The target is a peptidase M15C domain-containing protein from a Xanthomonadales bacterium, and the sequence used may be a single domain of it. The site combines a largely nonpolar helical surface with a more polar, partly looped stretch, and the binder is an antibody Fv.

Target sequence: MTLRQKQSKFASMTALLIQVAYEQGYEMTIGDVWARSGHIRGSFHYKKLAIDLNLFKNGKYLKGTKAHELLGLFWESIGGTWGGRWQDGNHYSYGE

Starting design: VH: EVQLQQSGPELVKPGASVKISCKASGYTFTRYNINWMKQSPEKSLEWIGEINPYDGETTDNQKFKAKATLTVDKSSSTAYMQLKSLTSEDSAVYYCARGRLYYWGQGTSVTVSS VL: DIVLTQSPASLAVSLGQRATISCRASESLNPISIRTIQWYQQKPGQPPKVLIYAVSELKSGVPARFSGSGSGTDFSLNIHPVEEDDIAMYFCQQSSPGSSTFGGGTKLEIK

Predicted complex (target, then binder):
Amino acid sequence: MTLRQKQSKFASMTALLIQVAYEQGYEMTIGDVWARSGHIRGSFHYKKLAIDLNLFKNGKYLKGTKAHELLGLFWESIGGTWGGRWQDGNHYSYGE
Amino acid sequence: EVQLQQSGPELVKPGASVKISCKASGYTFTRYNINWMKQSPEKSLEWIGEINPYDGETTDNQKFKAKATLTVDKSSSTAYMQLKSLTSEDSAVYYCARGRLYYWGQGTSVTVSS
Amino acid sequence: DIVLTQSPASLAVSLGQRATISCRASESLNPISIRTIQWYQQKPGQPPKVLIYAVSELKSGVPARFSGSGSGTDFSLNIHPVEEDDIAMYFCQQSSPGSSTFGGGTKLEIK
Repeated sequence: MTLRQKQSKFASMTALLIQVAYEQGYEMTIGDVWARSGHIRGSFHYKKLAIDLNLFKNGKYLKGTKAHELLGLFWESIGGTWGGRWQDGNHYSYGE
Repeated sequence: EVQLQQSGPELVKPGASVKISCKASGYTFTRYNINWMKQSPEKSLEWIGEINPYDGETTDNQKFKAKATLTVDKSSSTAYMQLKSLTSEDSAVYYCARGRLYYWGQGTSVTVSS
Repeated sequence: DIVLTQSPASLAVSLGQRATISCRASESLNPISIRTIQWYQQKPGQPPKVLIYAVSELKSGVPARFSGSGSGTDFSLNIHPVEEDDIAMYFCQQSSPGSSTFGGGTKLEIK
């Protein structure tokens, strides 16, 4: 797959993830999609393949990796990489 | 390419212990859990547990908690499962697999015979 | 604990016909966990190979004659048309936090 094809697949996966979350009574805000801090020039390609998602239920912000676990498992099951495995539970990426 | 290479077959006596290795390559070892499965001669699959290589934290199937111990060595990108107090009921093929179970090791046959 | 019951345990099908394998969960899964349903093929002497993920998504490189469907507690794998290469064991699997369970397996044979 080309980089653009990977980015399109990631966008489709992200759309599904967000839809699944809302169907289960969660709400979300979108954090970093193109984080620039701590990254070298080549990493812009890989950063467009990642998104940070903040999770809410009943108006309450849900902290920590455990709150994301069900969504993380789902994300992994469709081919994604979930940051909860290294204590970054709001991080969802494709291609590593 | 993602690969999980397991240690070779084990022929052991009842009461012994065995340690199976699962060497990972082709990806960042600390970003995915390693799962372990037992497949008995009747070909049923059972999940034994999983380990997070980042911090060594395990989640075990209660059935196997007294039987199996899961560990990792981050420096060698290798996961281990130790089976203790072996009986004939432990004779099976054991698999390691990465996270979402798309990538499996080749299996390790353990035969317990007197 | 979630039990996955596969049926039938054994299935003999003529070449070119349809094979249908059922997988039923013993209780309602968390709706997100339902979307982790996967199907595996296993040939003798080999590890299991993923065919279908997320209930109905075809894994890259798997022939289009394989399909998955289901919702609630009932899921199925369909093979149409059945080919000789499809002789194998088939398993369904679910993943929940701290738990992964497999169906008992279905042996597919050519009649």

Numbering is sequential along each chain, and residues given without a chain are the target's. At the start, the light chain covers the helices around Val20, Leu70 and Phe74, while the heavy chain extends from Glu76 to Gln87. All structures and outcomes are computed rather than measured, each swap being judged by how a structure prediction model scores the interface.

## Mutant 1

Light-chain Ile32Leu alters a CDR-L1 residue lying against Val20, Gln24, Leu70 and Leu71, and light-chain Tyr53Pro removes a framework ring from Ile78. The pair is predicted to be tolerated, without gain, so the starting design stays. Leucine, similar in size and hydrophobicity, keeps the same partners. Proline only grazes Ser77, a loss that new packing elsewhere on Phe74 and Ser77 may offset.

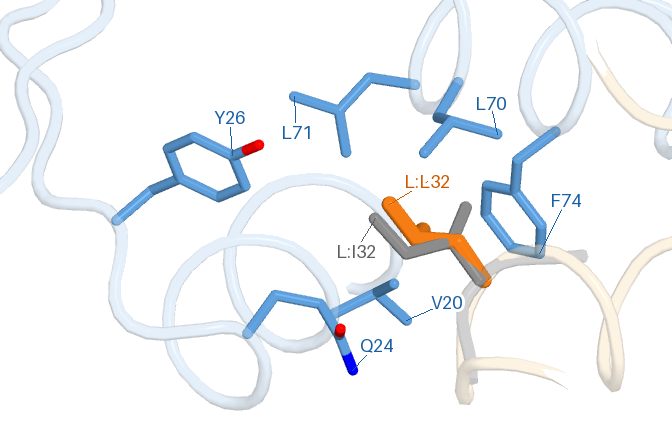
Light-chain Ile32Leu, old side chain gray and new orange, with target residues including Val20, Gln24, Leu70 and Leu71 in blue. Only one of the repeated predictions is pictured each time, with dashes for its possible hydrogen bonds; the description keeps to bonds found in a majority of the models.

## Mutant 2

Light-chain Ser33Lys and Thr36Phe replace CDR-L1 residues that skim Leu70 and rest on Ser77, respectively. Predicted affinity falls sharply. The model cannot place the binder reliably, so crowding by the larger side chains is only a possibility.

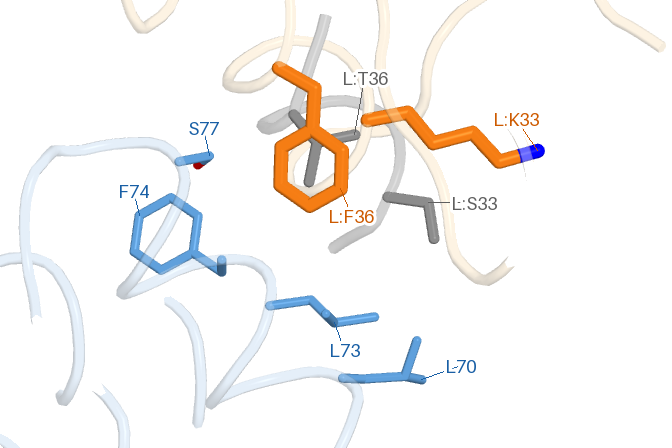
Light-chain Thr36Phe and Ser33Lys beside Leu70, Leu73, Phe74 and Ser77.

## Mutant 3

In CDR-H1, heavy-chain Arg31Tyr changes a contact with Trp86, and heavy-chain Asn33Thr one with Arg85. The mutant is superior by the score and becomes the best design so far. Tyrosine touches both Thr81 and Trp86, threonine keeps Arg85, and heavy-chain Arg100 gains Leu73, though it also nears the like-charged Arg85. Broader packing may explain the gain, but neither swap can be credited alone.

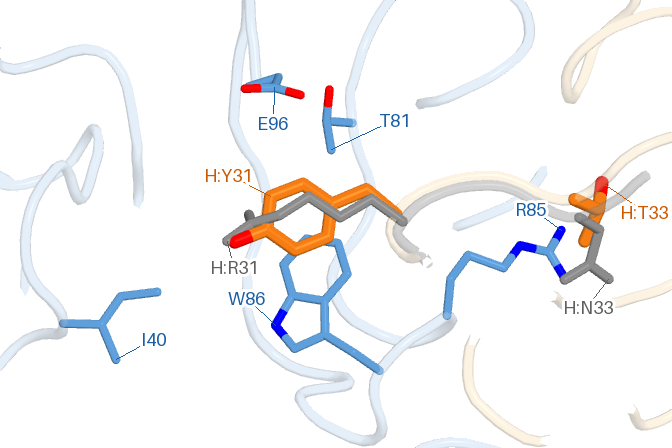
Heavy-chain Arg31Tyr and Asn33Thr with Thr81, Arg85 and Trp86.

## Mutant 4

Heavy-chain Asn52Asp alters a CDR-H2 residue hydrogen-bonded to the Arg85 backbone. Heavy-chain Arg100Tyr removes a CDR-H3 arginine that touches Leu73 and Ser77 and forms a salt bridge with Glu76. Together they are predicted to be severely damaging. No dependable pose emerges, but both swaps make the binder more negative, which may suit the acidic Glu76 poorly.

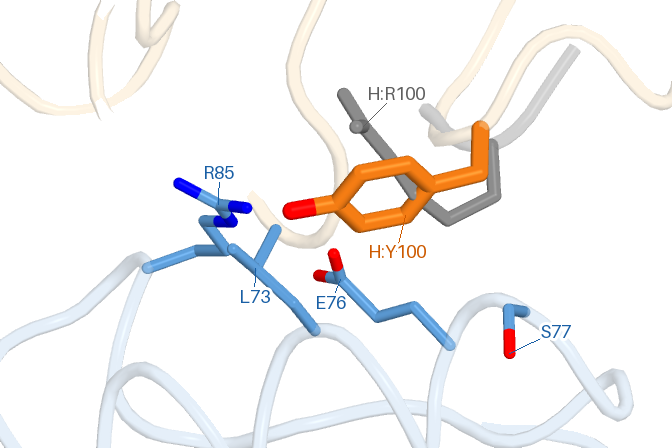
Heavy-chain Arg100Tyr, overlaid on the earlier pose, with Leu73, Glu76, Ser77 and Arg85.

## Mutant 5

Heavy-chain Thr28Met replaces a CDR-H1 hydrogen-bonding partner of Glu96, while light-chain Ile32Val shortens a side chain touching Gln24, Leu70 and Leu71. By the model, this mutant is far less likely to bind. Methionine finds no stable partner, and valine trades Leu71 for Val20 and Phe74. The lost hydrogen bonds are a plausible cause, although the valine may contribute.

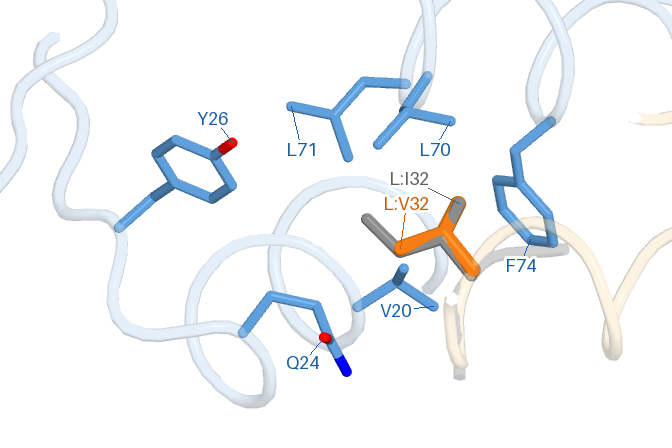
Light-chain Ile32Val among Val20, Gln24, Leu70, Leu71 and Phe74.

## Mutant 6

Light-chain Pro97Tyr changes the CDR-L3 proline seated on Glu69, Leu70 and Leu73. The result is far inferior by the score. Tyrosine retains only Leu70, and heavy-chain Arg100 also loses Leu73, suggesting that the compact, rigid proline fits this helix as a bulky ring cannot.

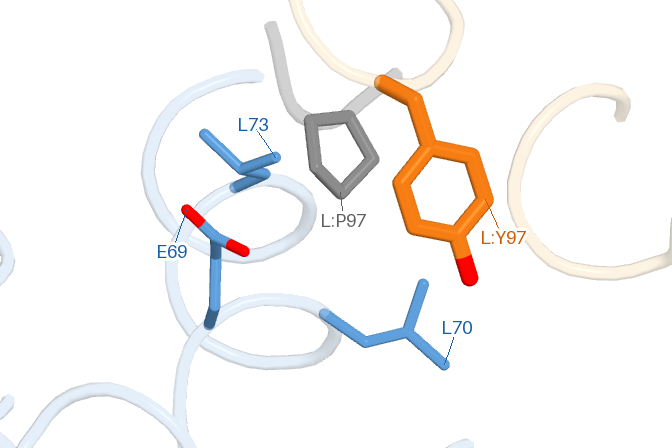
Light-chain Pro97Tyr against Glu69, Leu70 and Leu73.

## Mutant 7

Light-chain Arg35Thr removes a CDR-L1 salt bridge to Glu23 and packing against Val20 and Phe74, and light-chain Tyr53Arg replaces the ring on Ile78. A steep fall in predicted affinity follows. With no trustworthy pose, the cause is uncertain, but losing a charge pair and placing a charge near nonpolar Ile78 could both hurt.

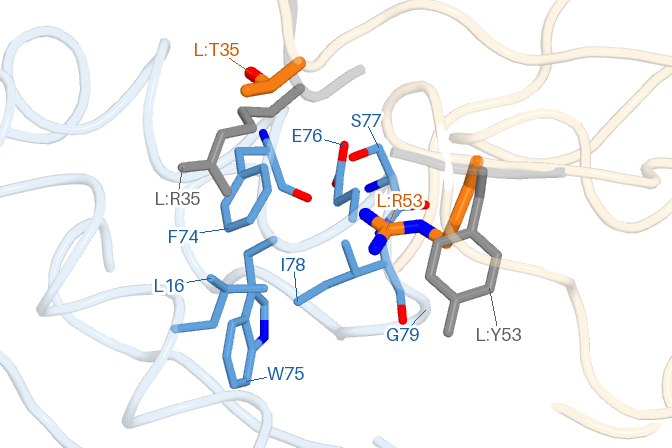
Light-chain Arg35Thr and Tyr53Arg, overlaid on the earlier pose, near Leu16, Phe74, Ser77 and Ile78.

## Mutant 8

Heavy-chain Tyr54Thr exchanges the CDR-H2 ring lying on Trp86 for a small polar side chain. This single swap is predicted to be highly damaging. The complex is no longer placed with confidence, perhaps because threonine cannot supply the broad surface that suits packing against tryptophan.

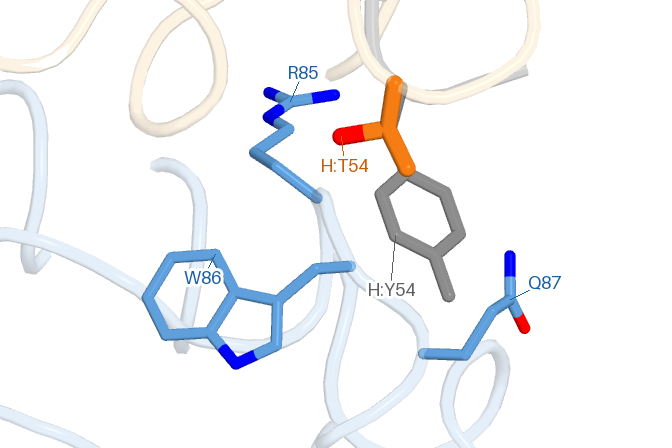
Heavy-chain Tyr54Thr, overlaid on the earlier pose, with Arg85, Trp86 and Gln87.

## Mutant 9

Heavy-chain Tyr31His changes the ring on Thr81 and Trp86, and light-chain Thr36Phe enlarges the residue on Ser77. The mutant is inferior by the score. Histidine keeps only Trp86. Phenylalanine adds Leu73 and Phe74, but heavy-chain Arg100 leaves Leu73 and light-chain Arg35 loses its bridge to Glu23, so the added bulk may displace more useful contacts.

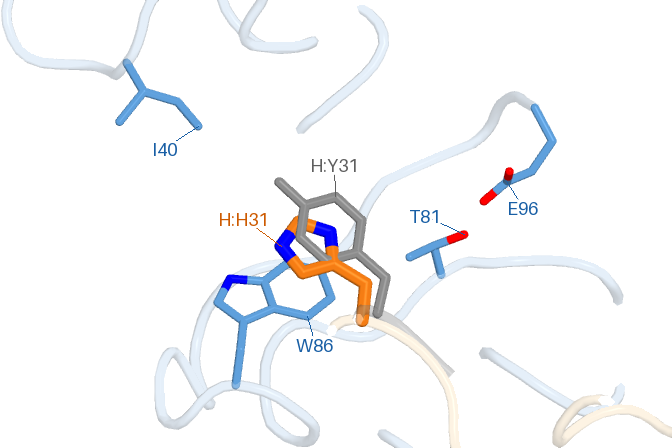
Heavy-chain Tyr31His near Ile40, Thr81, Trp86 and Glu96.

## Mutant 10

Heavy-chain Tyr102Arg replaces a CDR-H3 residue that touches Gly79 and hydrogen-bonds to the Ser77 backbone. Light-chain Ile34Ser changes a CDR-L1 residue without lasting target contact. Predicted affinity rises, and both swaps are carried forward. Arginine repeats the tyrosine's interactions and serine stays off the target, so the contacts do not explain the gain.

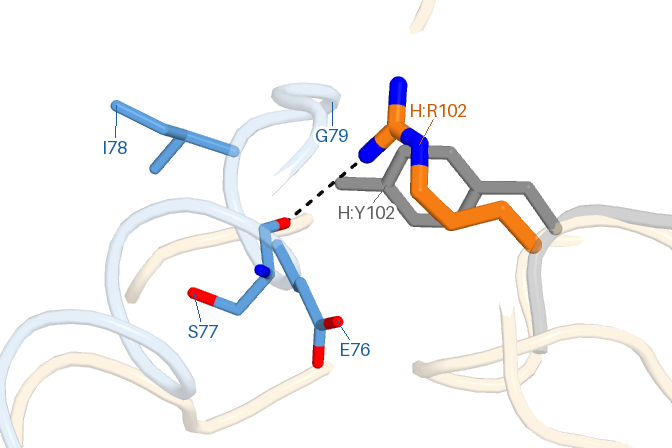
Heavy-chain Tyr102Arg beside Glu76, Ser77, Ile78 and Gly79.

## Mutant 11

Heavy-chain Tyr31His returns alone, replacing a tyrosine that now touches Thr81, Trp86 and Glu96. It is predicted to be advantageous and joins the best design so far. Histidine contacts only Trp86, so added packing cannot be the reason. The result points to light-chain Thr36Phe as the liability in mutant 9, although the backgrounds differ.

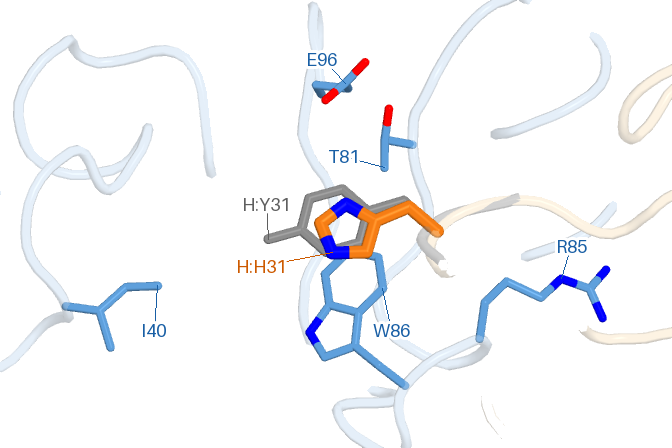
Heavy-chain Tyr31His with Thr81, Arg85, Trp86 and Glu96.

## Mutant 12

Heavy-chain Tyr54His shrinks the ring spanning Arg85, Trp86 and Gln87, while light-chain Asn30Trp enlarges a CDR-L1 neighbour of Leu70. Binding becomes much less likely, by the model. Histidine reaches only Trp86, and tryptophan makes no consistent contact. Packing is thus lost on both chains, and either loss could be responsible.

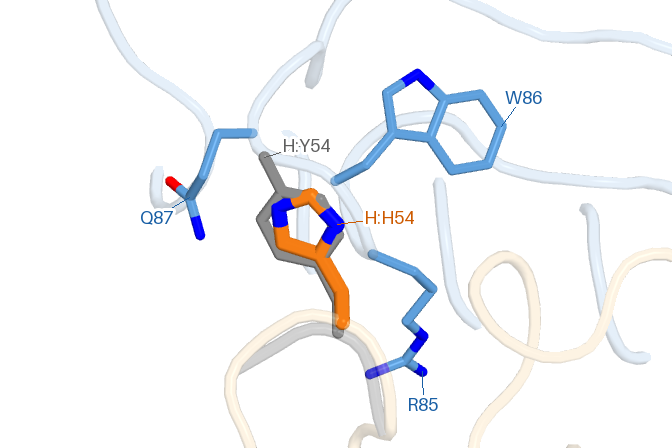
Heavy-chain Tyr54His beside Arg85, Trp86 and Gln87.

## Mutant 13

Heavy-chain Thr33Asp and light-chain Tyr53Asp put acids at positions touching Arg85 and Ile78, respectively. Predicted affinity drops greatly. The heavy-chain aspartate forms a salt bridge with Arg85, whereas the light-chain one merely brushes Ser77 and Ile78. A short, charged group beside a nonpolar residue may cost more than the new bridge returns.

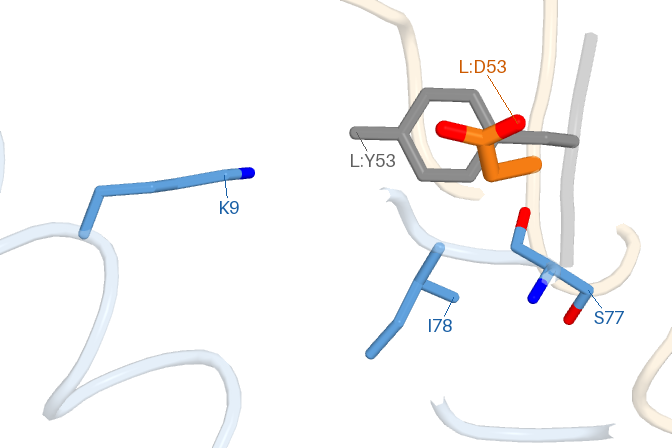
Light-chain Tyr53Asp near Lys9, Ser77 and Ile78.

## Mutant 14

Light-chain Ile32Leu revisits the patch of Val20, Gln24, Leu70 and Leu71, and light-chain Arg35Tyr replaces the partner of Glu23 and Phe74. By the score, the pair is inferior. Leucine adds Phe74, and tyrosine lies on Phe74 and Ile78 but cannot form the salt bridge. Since leucine is tolerated in mutant 1, losing the arginine is the likelier cause, though other contacts also shift.

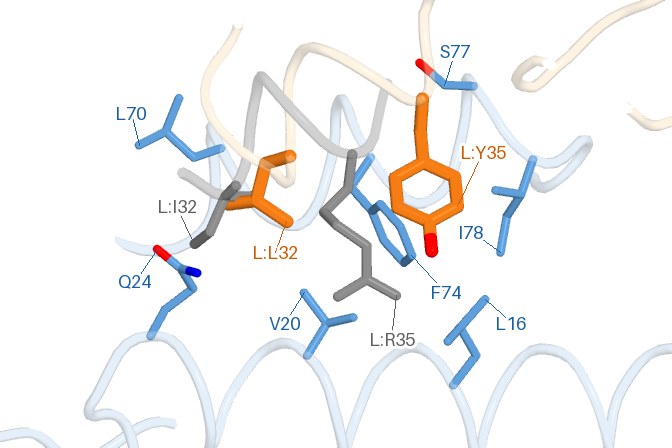
Light-chain Ile32Leu and Arg35Tyr with Val20, Gln24, Leu70, Phe74 and Ile78.

## Mutant 15

Light-chain Tyr53Leu substitutes an aliphatic side chain for the ring on Ile78. The swap is predicted to be damaging. Leucine loses Ile78 and scarcely reaches Ser77. That loss may matter, but it is an incomplete explanation, because proline also gives up Ile78 in the tolerated mutant 1.

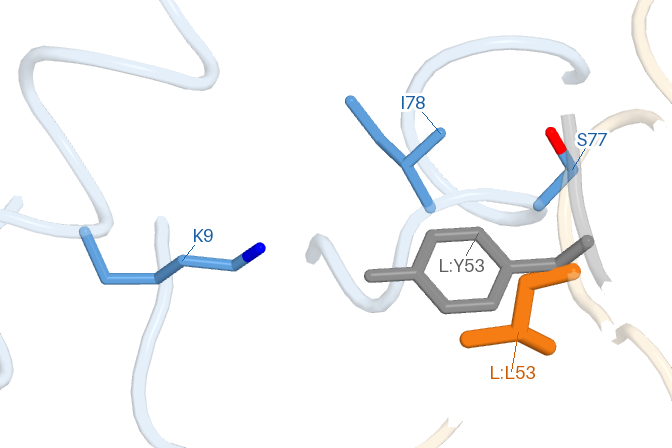
Light-chain Tyr53Leu near Lys9, Ser77 and Ile78.

## Mutant 16

Heavy-chain Arg102Lys alters the contact with Gly79 and the Ser77 backbone, and light-chain Ser96Gly trims a CDR-L3 residue just reaching Leu73. The model finds this mutant far less likely to bind. Lysine pairs with Glu96 instead, glycine has no stable contact, and heavy-chain Arg100 loses Leu73. The missing backbone hydrogen bond or a more flexible loop could be responsible.

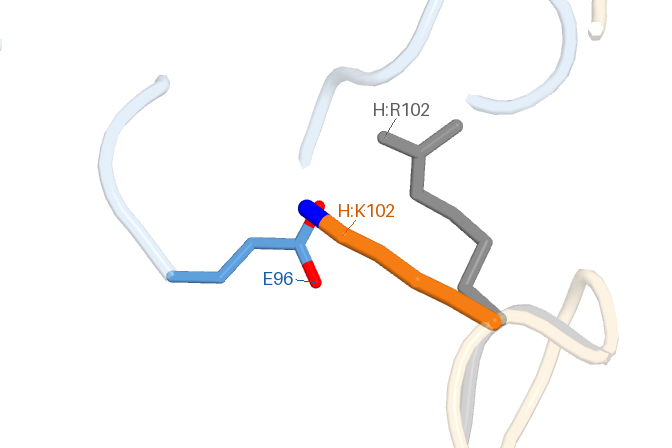
Heavy-chain Arg102Lys near Glu96, with the old binder overlaid on the new pose.

## The resulting design

The best design overall is mutant 11, which carries heavy-chain Arg31His, Asn33Thr and Tyr102Arg and light-chain Ile34Ser. It is far superior to the start by the score, and its interface is predicted with confidence.

Final design: VH: EVQLQQSGPELVKPGASVKISCKASGYTFTHYTINWMKQSPEKSLEWIGEINPYDGETTDNQKFKAKATLTVDKSSSTAYMQLKSLTSEDSAVYYCARGRLRYWGQGTSVTVSS VL: DIVLTQSPASLAVSLGQRATISCRASESLNPISSRTIQWYQQKPGQPPKVLIYAVSELKSGVPARFSGSGSGTDFSLNIHPVEEDDIAMYFCQQSSPGSSTFGGGTKLEIK

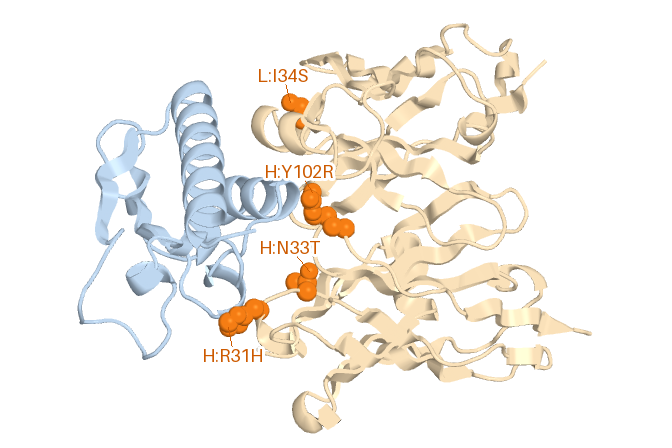
The final complex, target pale blue and binder pale orange, with side chains that differ from the start as orange spheres.

On the heavy chain, the predictions favor histidine at 31 and tyrosine at 54 against Trp86, both supported by single swaps. Paired swaps suggest, less firmly, threonine at 28 and 33, asparagine at 52 for the Arg85 backbone, and arginines at 100 and 102 for Glu76 and the Ser77 backbone.

On the light chain, they favor proline at 97 against Glu69, Leu70 and Leu73, isoleucine or leucine at 32 on the nonpolar patch, arginine at 35 opposite Glu23, and tyrosine at 53 on Ile78, though proline there is tolerated in one pairing. They argue against bulky rings at light-chain 30, 36 and 97, charge or leucine at light-chain 53, and smaller side chains at heavy-chain 54, with much of this evidence coming from paired swaps. In these models, a new salt bridge or extra packing tends not to repay the loss of established contacts.